# Shaping a minibinder for a KilA-N domain protein

The starting design is a helical minibinder of 76 residues, and its target is a KilA-N domain-containing protein from Enterobacterales.

Starting design: QELSYNELANLIVLAAEAYKAGNSKMLEKIIQFIKEFGGKNKDEIISIVKSFIKQAKERGDEEAVEALEYILRLVE

Target: MANHVMGYGAPKNHSHLAIEGIFVRRDAAGRFCLNDFQRAAGGEERHNPNRWLRSEMAAQLITELTPDMAFAPVDVVRGGINPGTYACKELVYAYAMWISAAFNLKVIRTFDAVQNTMTTLTSDRIQAGVDLSPGLDTT

Backbone model:
């Protein structure tokens, strides 16, 4: 079976994301660039992911996640054309909450909406487009 | 029903990934959906695609640029 048959809808945990007009980068392990979420939240320097990573909350969550994952929950890339902090989805939620509850809700709702859209697009019922259920609007 | 900005943006992302995967059937489904339910504001769709092209260029993501430029031709 050629790879294009497996499309975006087949792997549930590989959803791609745009939020607040930012096309969020992912690394080869599928982790999300936190610096793109920082930009989506207004780009304030006080929200630099490196500051969040030094928090006790971030350290505790990374410790809890590490045994459950096939890859590190976070990877800090310091070189190349795409430097940044790349984090698994659970860390994205914690980082977003550290910014604000309102931003965290926006992130959660965006992920939910993308997942719902992917599910609809992979069903045989979507070829006419009338059976698609748009995700929640999280602006 | 109308698609929100965020829903349109994420459909464009999904279309770009379908293009990169060579999934022409999925790409066609997504474009058809954007045109049918997002067509009320064609200028908004074009603006989102152009913004993502700029972001992809800044990141050196040539595959994303190619995909998004193809999508731009389909929606304009």
């Amino acid at each position: 079976m050629a790879n294009h048959v497996m499309g975006y809808g087949a792997p549930k945990n590989h959803s791609h994301l745009a939020i607040e007009g930012i096309f969020v980068r992912r690394d080869a392990a599928g982790r999300f660039c936190l610096n793109d979420f920082q930009r989506a939240a207004g780009g304030e320097e006080r929200h630099n992911p490196n500051r969040w990573l030094r928090s006790e909350m971030a350290a505790q969550l990374i410790t809890e996640l590490t045994p459950d994952m096939a890859f590190a929950p976070v990877d800090v890339v310091r070189g190349g054309i795409n430097p940044g902090t790349y984090a698994c989805k659970e860390l994205v939620y914690a980082y977003a909450m550290w910014i604000s509850a309102a931003f965290n809700l926006k992130v959660i709702r965006t992920f939910d909406a993308v997942q719902n859209t992917m599910t609809t697009l992979t069903s045989d019922r979507i070829q006419a487009g009338v059976d698609l259920s748009p995700g929640l609007d999280t602006t | 029903q109308e698609l929100s900005y965020n829903e349109l943006a994420n459909l464009i992302v999904l279309a770009a990934e379908a293009y990169k995967a060579g999934n022409s059937k999925m790409l066609e489904k997504i474009i058809q959906f954007i045109k049918e339910f997002g067509g009320k504001n064609k200028d908004e769709i074009i603006s989102i695609v152009k913004s993502f092209i700029k972001q992809a260029k800044e990141r050196g993501d040539e595959e994303a640029v190619e995909a998004l430029e193809y999508i731009l031709r389909l929606v304009e």

The binder's first helix lies along a target loop, where binder Asn10 hydrogen-bonds to the backbone of target Ala18. Its second helix rests against target Leu121, Thr122 and Leu132. From the third, binder Phe52, Gln55 and Arg59 gather around target Phe23.

All structures and outcomes here are computed predictions, and none has been tested by experiment.

## Round 1: Ile30 to Val

Problem: What happens when binder Ile30, in the second helix, shortens to Val?

Solution: The predicted effect is neutral, so the starting design remains the running best. Ile rests against target Leu121, whereas Val only grazes it and the binder moves. Close packing at this spot seems dispensable.

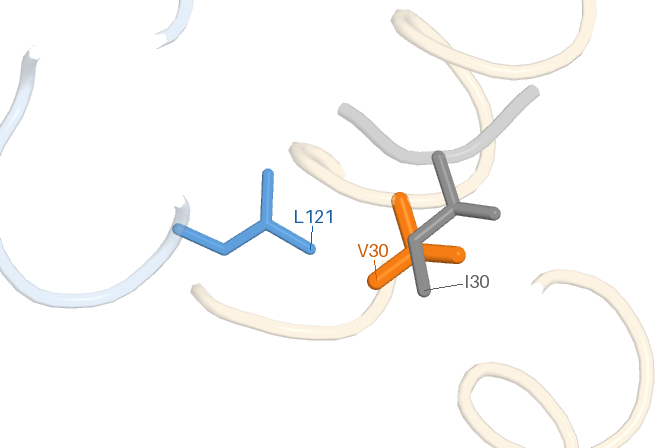
Binder Ile30 to Val beside target Leu121, with the old side chain gray, the new one orange and target residues blue. In every panel, a dashed line is a polar contact in that particular model; only those that persist from model to model count as bonds in the text.

## Round 2: Leu3 to Phe and Arg59 to Ile

Problem: How does the binder fare with Phe for loop residue Leu3 and Ile for Arg59 in the third helix?

Solution: The pair brings a predicted loss and is dropped. Position 3 makes no lasting target contact either way. Arg59 hydrogen-bonds to the backbone of target Phe23 and forms a salt bridge with target Asp36, though it sits near the target's positive Arg25 and Arg39. Ile lies against target Phe23 and Arg25, but its side chain can make neither polar bond. Losing the bond to Phe23 may matter, although the substitutions are not tested separately.

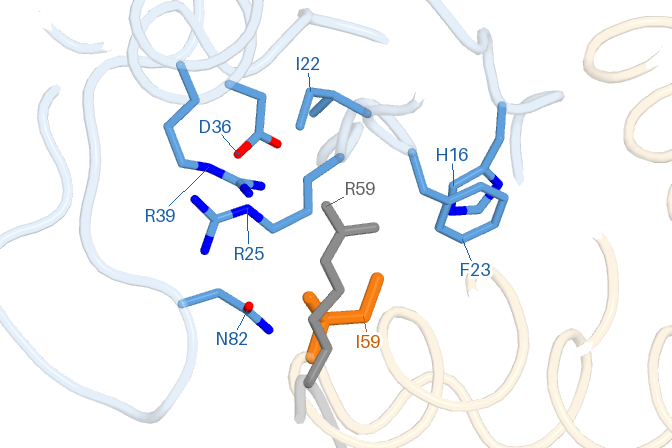
Binder Arg59 to Ile among target Phe23, Arg25, Asp36, Arg39 and Asn82.

## Round 3: Glu7 to Phe and Lys29 to Glu

Problem: What follows when binder Glu7, in the first helix, becomes Phe and Lys29, in the second, becomes Glu?

Solution: A large predicted loss follows, and neither is kept. Glu7 only brushes target Leu136, while Phe settles against target Thr117 and Leu132. Position 29 keeps a faint contact with target Leu121 but leaves Ser123 and Ile126. The added bulk or the charge reversal could be unsettling the fit, but the contacts give no clear cause.

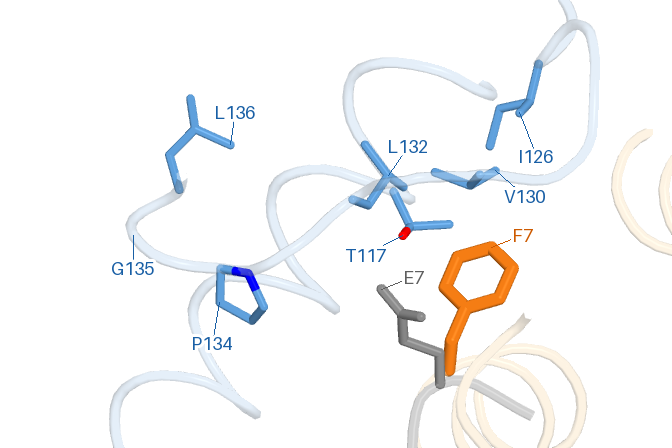
Binder Glu7 to Phe near target Thr117, Leu132 and Leu136.

## Round 4: Ser4 to Arg and Glu17 to Leu

Problem: What comes of changing binder loop residue Ser4 to Arg and first-helix Glu17 to Leu?

Solution: The predicted effect is strongly negative, and the running best stands. Neither residue at position 4 holds a target contact. Leu17 keeps the glutamate's contact with target His16 and adds target Asn13 as the binder shifts. A greasy side chain may suit these polar neighbours poorly, though Arg4 could share the blame.

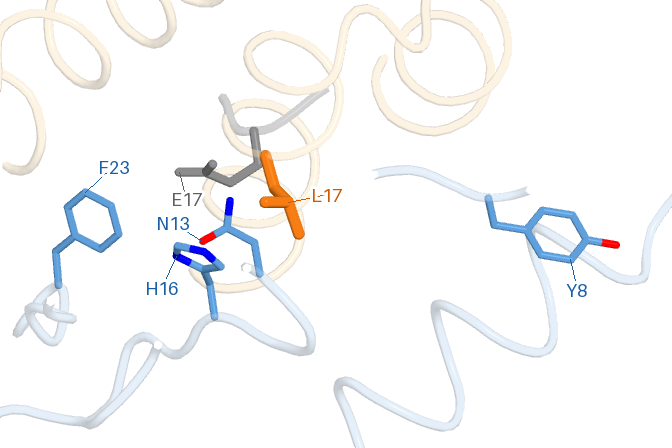
Binder Glu17 to Leu near target Asn13 and His16.

## Round 5: Phe52 to Leu

Problem: Can Leu stand in for binder Phe52 in the third helix?

Solution: This substitution gives a predicted loss and is set aside. The ring spans target Ala18 and Phe23, but Leu reaches only Phe23. The binder resettles and picks up other contacts, including a hydrogen bond from its Asn6 to the backbone of target Glu20. These apparently do not replace the broad aromatic surface.

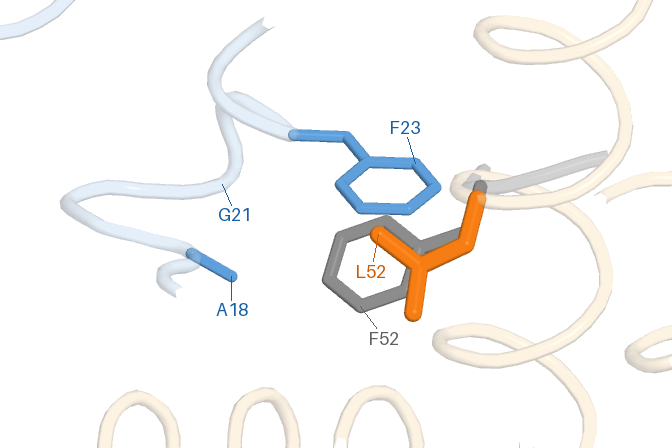
Binder Phe52 to Leu beside target Ala18, Gly21 and Phe23.

## Round 6: Ala18 to Ser

Problem: Does it matter if the binder's own Ala18, in the first helix, becomes Ser?

Solution: The prediction is essentially unchanged, and Ala stays. Neither residue engages the target consistently, so the small added hydroxyl probably has little to help or disturb.

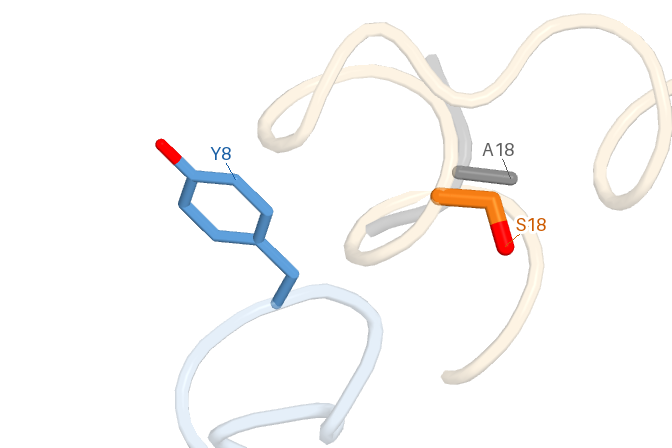
Binder Ala18 to Ser, shown with target Tyr8.

## Round 7: Asn10 to Tyr

Problem: What does Tyr do in place of binder Asn10, midway along the first helix?

Solution: It causes a large predicted loss and is discarded. Asn fits against target Ala18 and Val114 while hydrogen-bonding to the Ala18 backbone. With Tyr, the binder cannot be placed reliably on the target, so its new contacts are unknown. The ring is plausibly too big for a site that suits a compact amide.

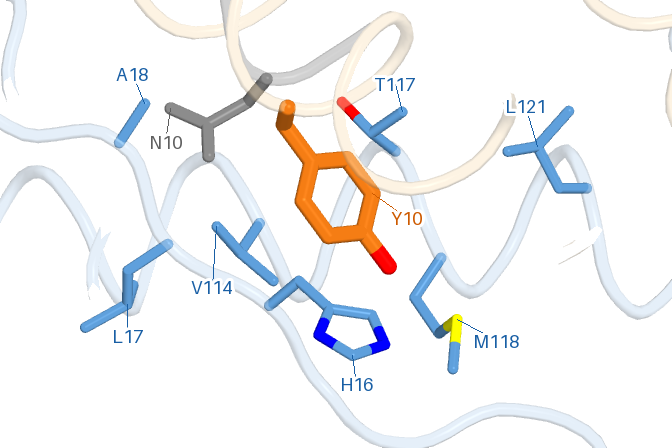
Binder Asn10 to Tyr with target Leu17, Ala18 and Val114.

## Round 8: Leu3 to Phe and Glu7 to Ile

Problem: What if binder loop residue Leu3 becomes Phe while first-helix Glu7 becomes Ile?

Solution: The predicted effect is negative, so both are left behind. Position 3 again stays clear of the target, and Ile7 gives up the glutamate's light touch on target Leu136. The binder shifts, but such marginal contacts do not explain the result.

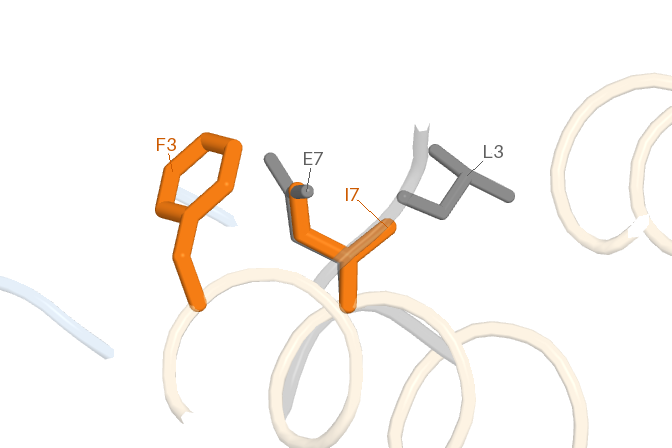
Binder Glu7 to Ile and Leu3 to Phe, with the old binder overlaid on the new pose and no target residue near enough to draw.

## Round 9: Ala18 to Arg and Asn23 to Thr

Problem: How does the binder respond to Arg at its Ala18 and Thr at Asn23, in the loop after the first helix?

Solution: The result is a large predicted loss, and the running best holds. Neither position has a stable target contact before or after. Yet the binder moves, its Ile30 leaves target Leu121, and the backbone hydrogen bond between its Arg59 and target Asn82 disappears. The effect looks indirect and cannot be assigned to either substitution.

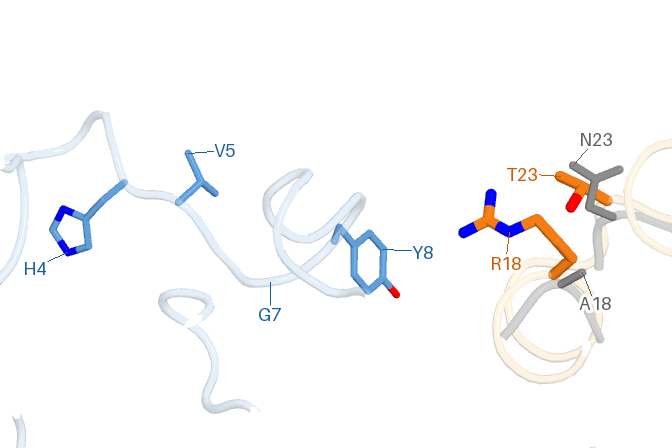
Binder Ala18 to Arg and Asn23 to Thr, shown with target His4, Val5, Gly7 and Tyr8.

## Round 10: Tyr5 to Phe and Glu17 to Asp

Problem: What is the effect of trimming binder Tyr5 to Phe and Glu17 to Asp, both in the first helix?

Solution: Together they yield a predicted gain and are carried forward as the new running best. Phe5 lies against target Gly21 just as Tyr does. Glu17 merely leans on target His16, whereas Asp hydrogen-bonds to its side chain and backbone and also meets target Ser15. The shorter side chain seems to place its carboxylate better, though this round cannot divide the credit.

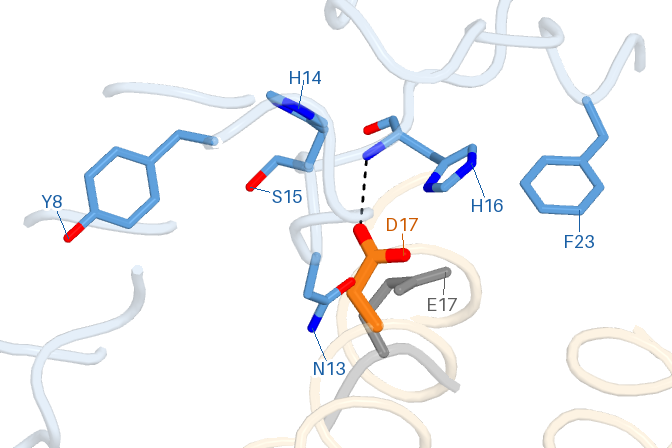
Binder Glu17 to Asp beside target Ser15 and His16.

## Round 11: Arg59 to Tyr

Problem: How does Tyr compare with binder Arg59 in the third helix?

Solution: The predicted effect is positive, and Tyr59 joins the running best. The salt bridge to target Asp36 goes, but so does the positive charge near target Arg25 and Arg39. Tyr preserves the hydrogen bonds to the target's Phe23 backbone and Asn82, adds one to Arg39, and lies against Phe23 and Arg25. Binder Gln55 also closes in on Phe23. Unlike Ile, Tyr offers both packing and side-chain hydrogen bonding, which may be why it suits this patch.

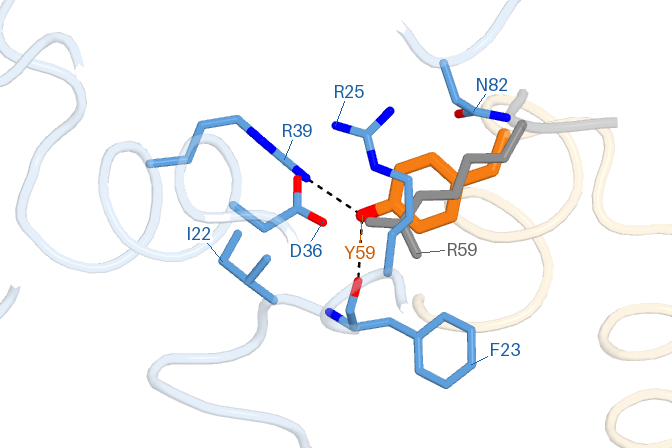
Binder Arg59 to Tyr among target Phe23, Arg25, Asp36, Arg39 and Asn82.

## Round 12: Ala64 to Ser and Leu68 to Phe

Problem: What happens in the binder's fourth helix when Ala64 becomes Ser and Leu68 becomes Phe?

Solution: A predicted gain puts both into the running best. Ser64 touches target Phe23 as Ala does. Leu68 has no persistent target contact, but Phe reaches that same ring. Fuller aromatic packing is a likely explanation, although neither substitution is tested alone.

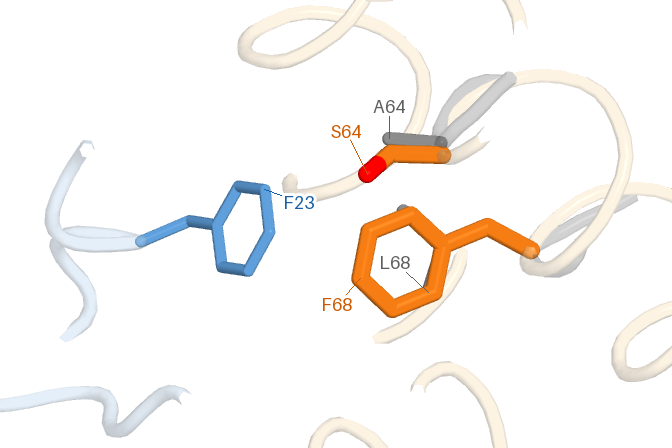
Binder Ala64 to Ser and Leu68 to Phe around target Phe23.

## Round 13: Leu11 to Gln

Problem: What does polar Gln do in place of binder Leu11 in the first helix?

Solution: The predicted effect is negligible, and Leu is retained. Gln turns a glancing contact with target Thr117 into a hydrogen bond, while binder Met26 loses touch with target Thr122. The two changes may offset each other.

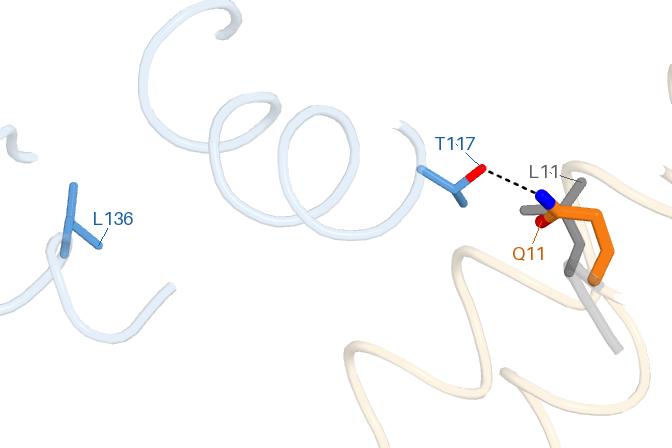
Binder Leu11 to Gln near target Thr117 and Leu136.

## Round 14: Phe5 to Tyr

Problem: What if binder Phe5, in the first helix, returns to Tyr?

Solution: There is no clear predicted gain or loss, so Phe stays. Either ring covers target Gly21, and the hydroxyl appears unimportant. This points to Asp17 as the main source of the predicted gain in round 10.

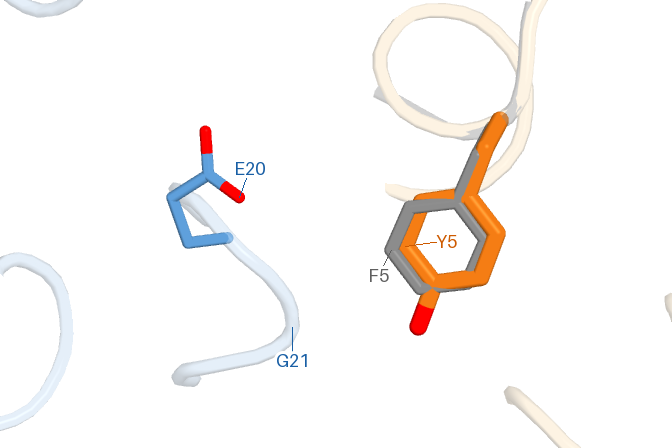
Binder Phe5 to Tyr beside target Glu20 and Gly21.

## Round 15: Leu14 to Glu and Gly60 to Ala

Problem: How does the binder take Glu for Leu14 in the first helix and Ala for Gly60 in the loop after the third?

Solution: The prediction stays about level, and neither is adopted. Leu14 contacts target Thr117 and Met118, whereas Glu contacts Val114 and Met118. Ala60 firms up a faint contact with target Ile81, and binder Phe33 gains one with target Leu121. Glutamate's carbon stem may do some of leucine's work, or the added packing may mask a cost.

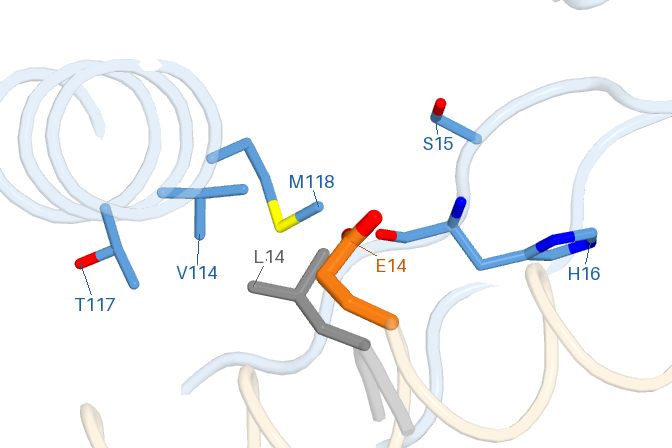
Binder Leu14 to Glu near target Val114, Thr117 and Met118.

## Round 16: Phe52 to Met and Tyr59 to Glu

Problem: What results when binder Phe52 becomes Met and Tyr59 becomes Glu, both in the third helix?

Solution: The predicted loss is large, and the running best is unchanged. Met52 leaves target Phe23 and only skims Ala18 and Gly21. Glu59 forms salt bridges with target Arg25 and Arg39, but sits near the negative Asp36 and loses the tyrosine's bonds to Phe23 and Asn82. Binder Ser64 also leaves Phe23, and binder Gln55 loses its bond to target Gly21. Charge pairing seemingly cannot make up for uncovering Phe23, though each substitution's share is unknown.

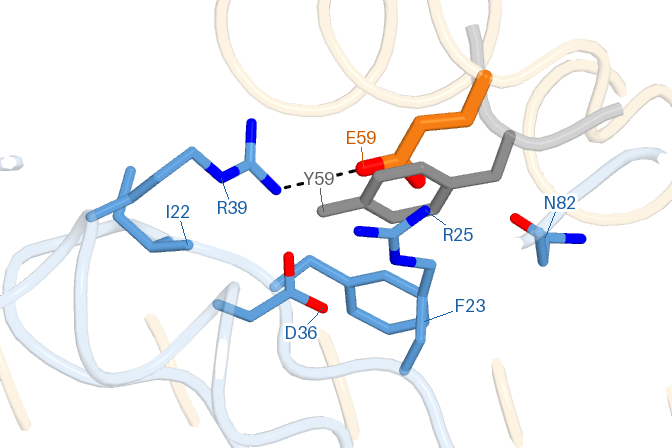
Binder Tyr59 to Glu among target Phe23, Arg25, Asp36, Arg39 and Asn82.

## What the target asks of a binder

The overall best design comes from round 12 and carries Tyr5 to Phe, Glu17 to Asp, Arg59 to Tyr, Ala64 to Ser and Leu68 to Phe. It shows a large predicted gain over the start, and its interface is modelled with confidence.

Final design: QELSFNELANLIVLAADAYKAGNSKMLEKIIQFIKEFGGKNKDEIISIVKSFIKQAKEYGDEESVEAFEYILRLVE

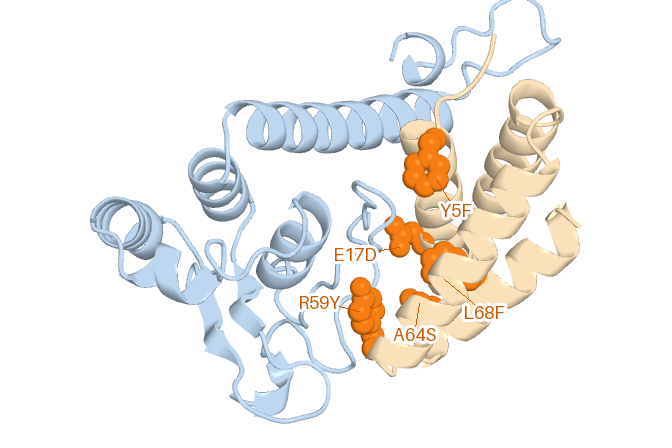
The final complex, with the target pale blue, the binder pale orange and side chains that differ from the start as orange spheres.

The predictions favor surrounding target Phe23 with aromatic side chains: binder Phe52, Tyr59 and probably Phe68. Position 59 does best with an uncharged ring that can hydrogen-bond amid the target's mixed charges. Along the target loop, they favor short polar residues, with binder Asn10 bonding to the Ala18 backbone and Asp17 to His16. Binder Gln55 and Asn6, never varied here, add bonds to that loop and to target Thr110. Binder position 5 accepts Phe or Tyr, and positions 11, 14 and 30, facing the target helix around Thr117 to Leu121, appear tolerant.

The predictions disfavor a bulky ring at binder position 10 and the loss of the ring at 52. Hydrophobic residues at 7 or 17, and Ile or Glu at 59, also merit caution, although each is tested only alongside another substitution.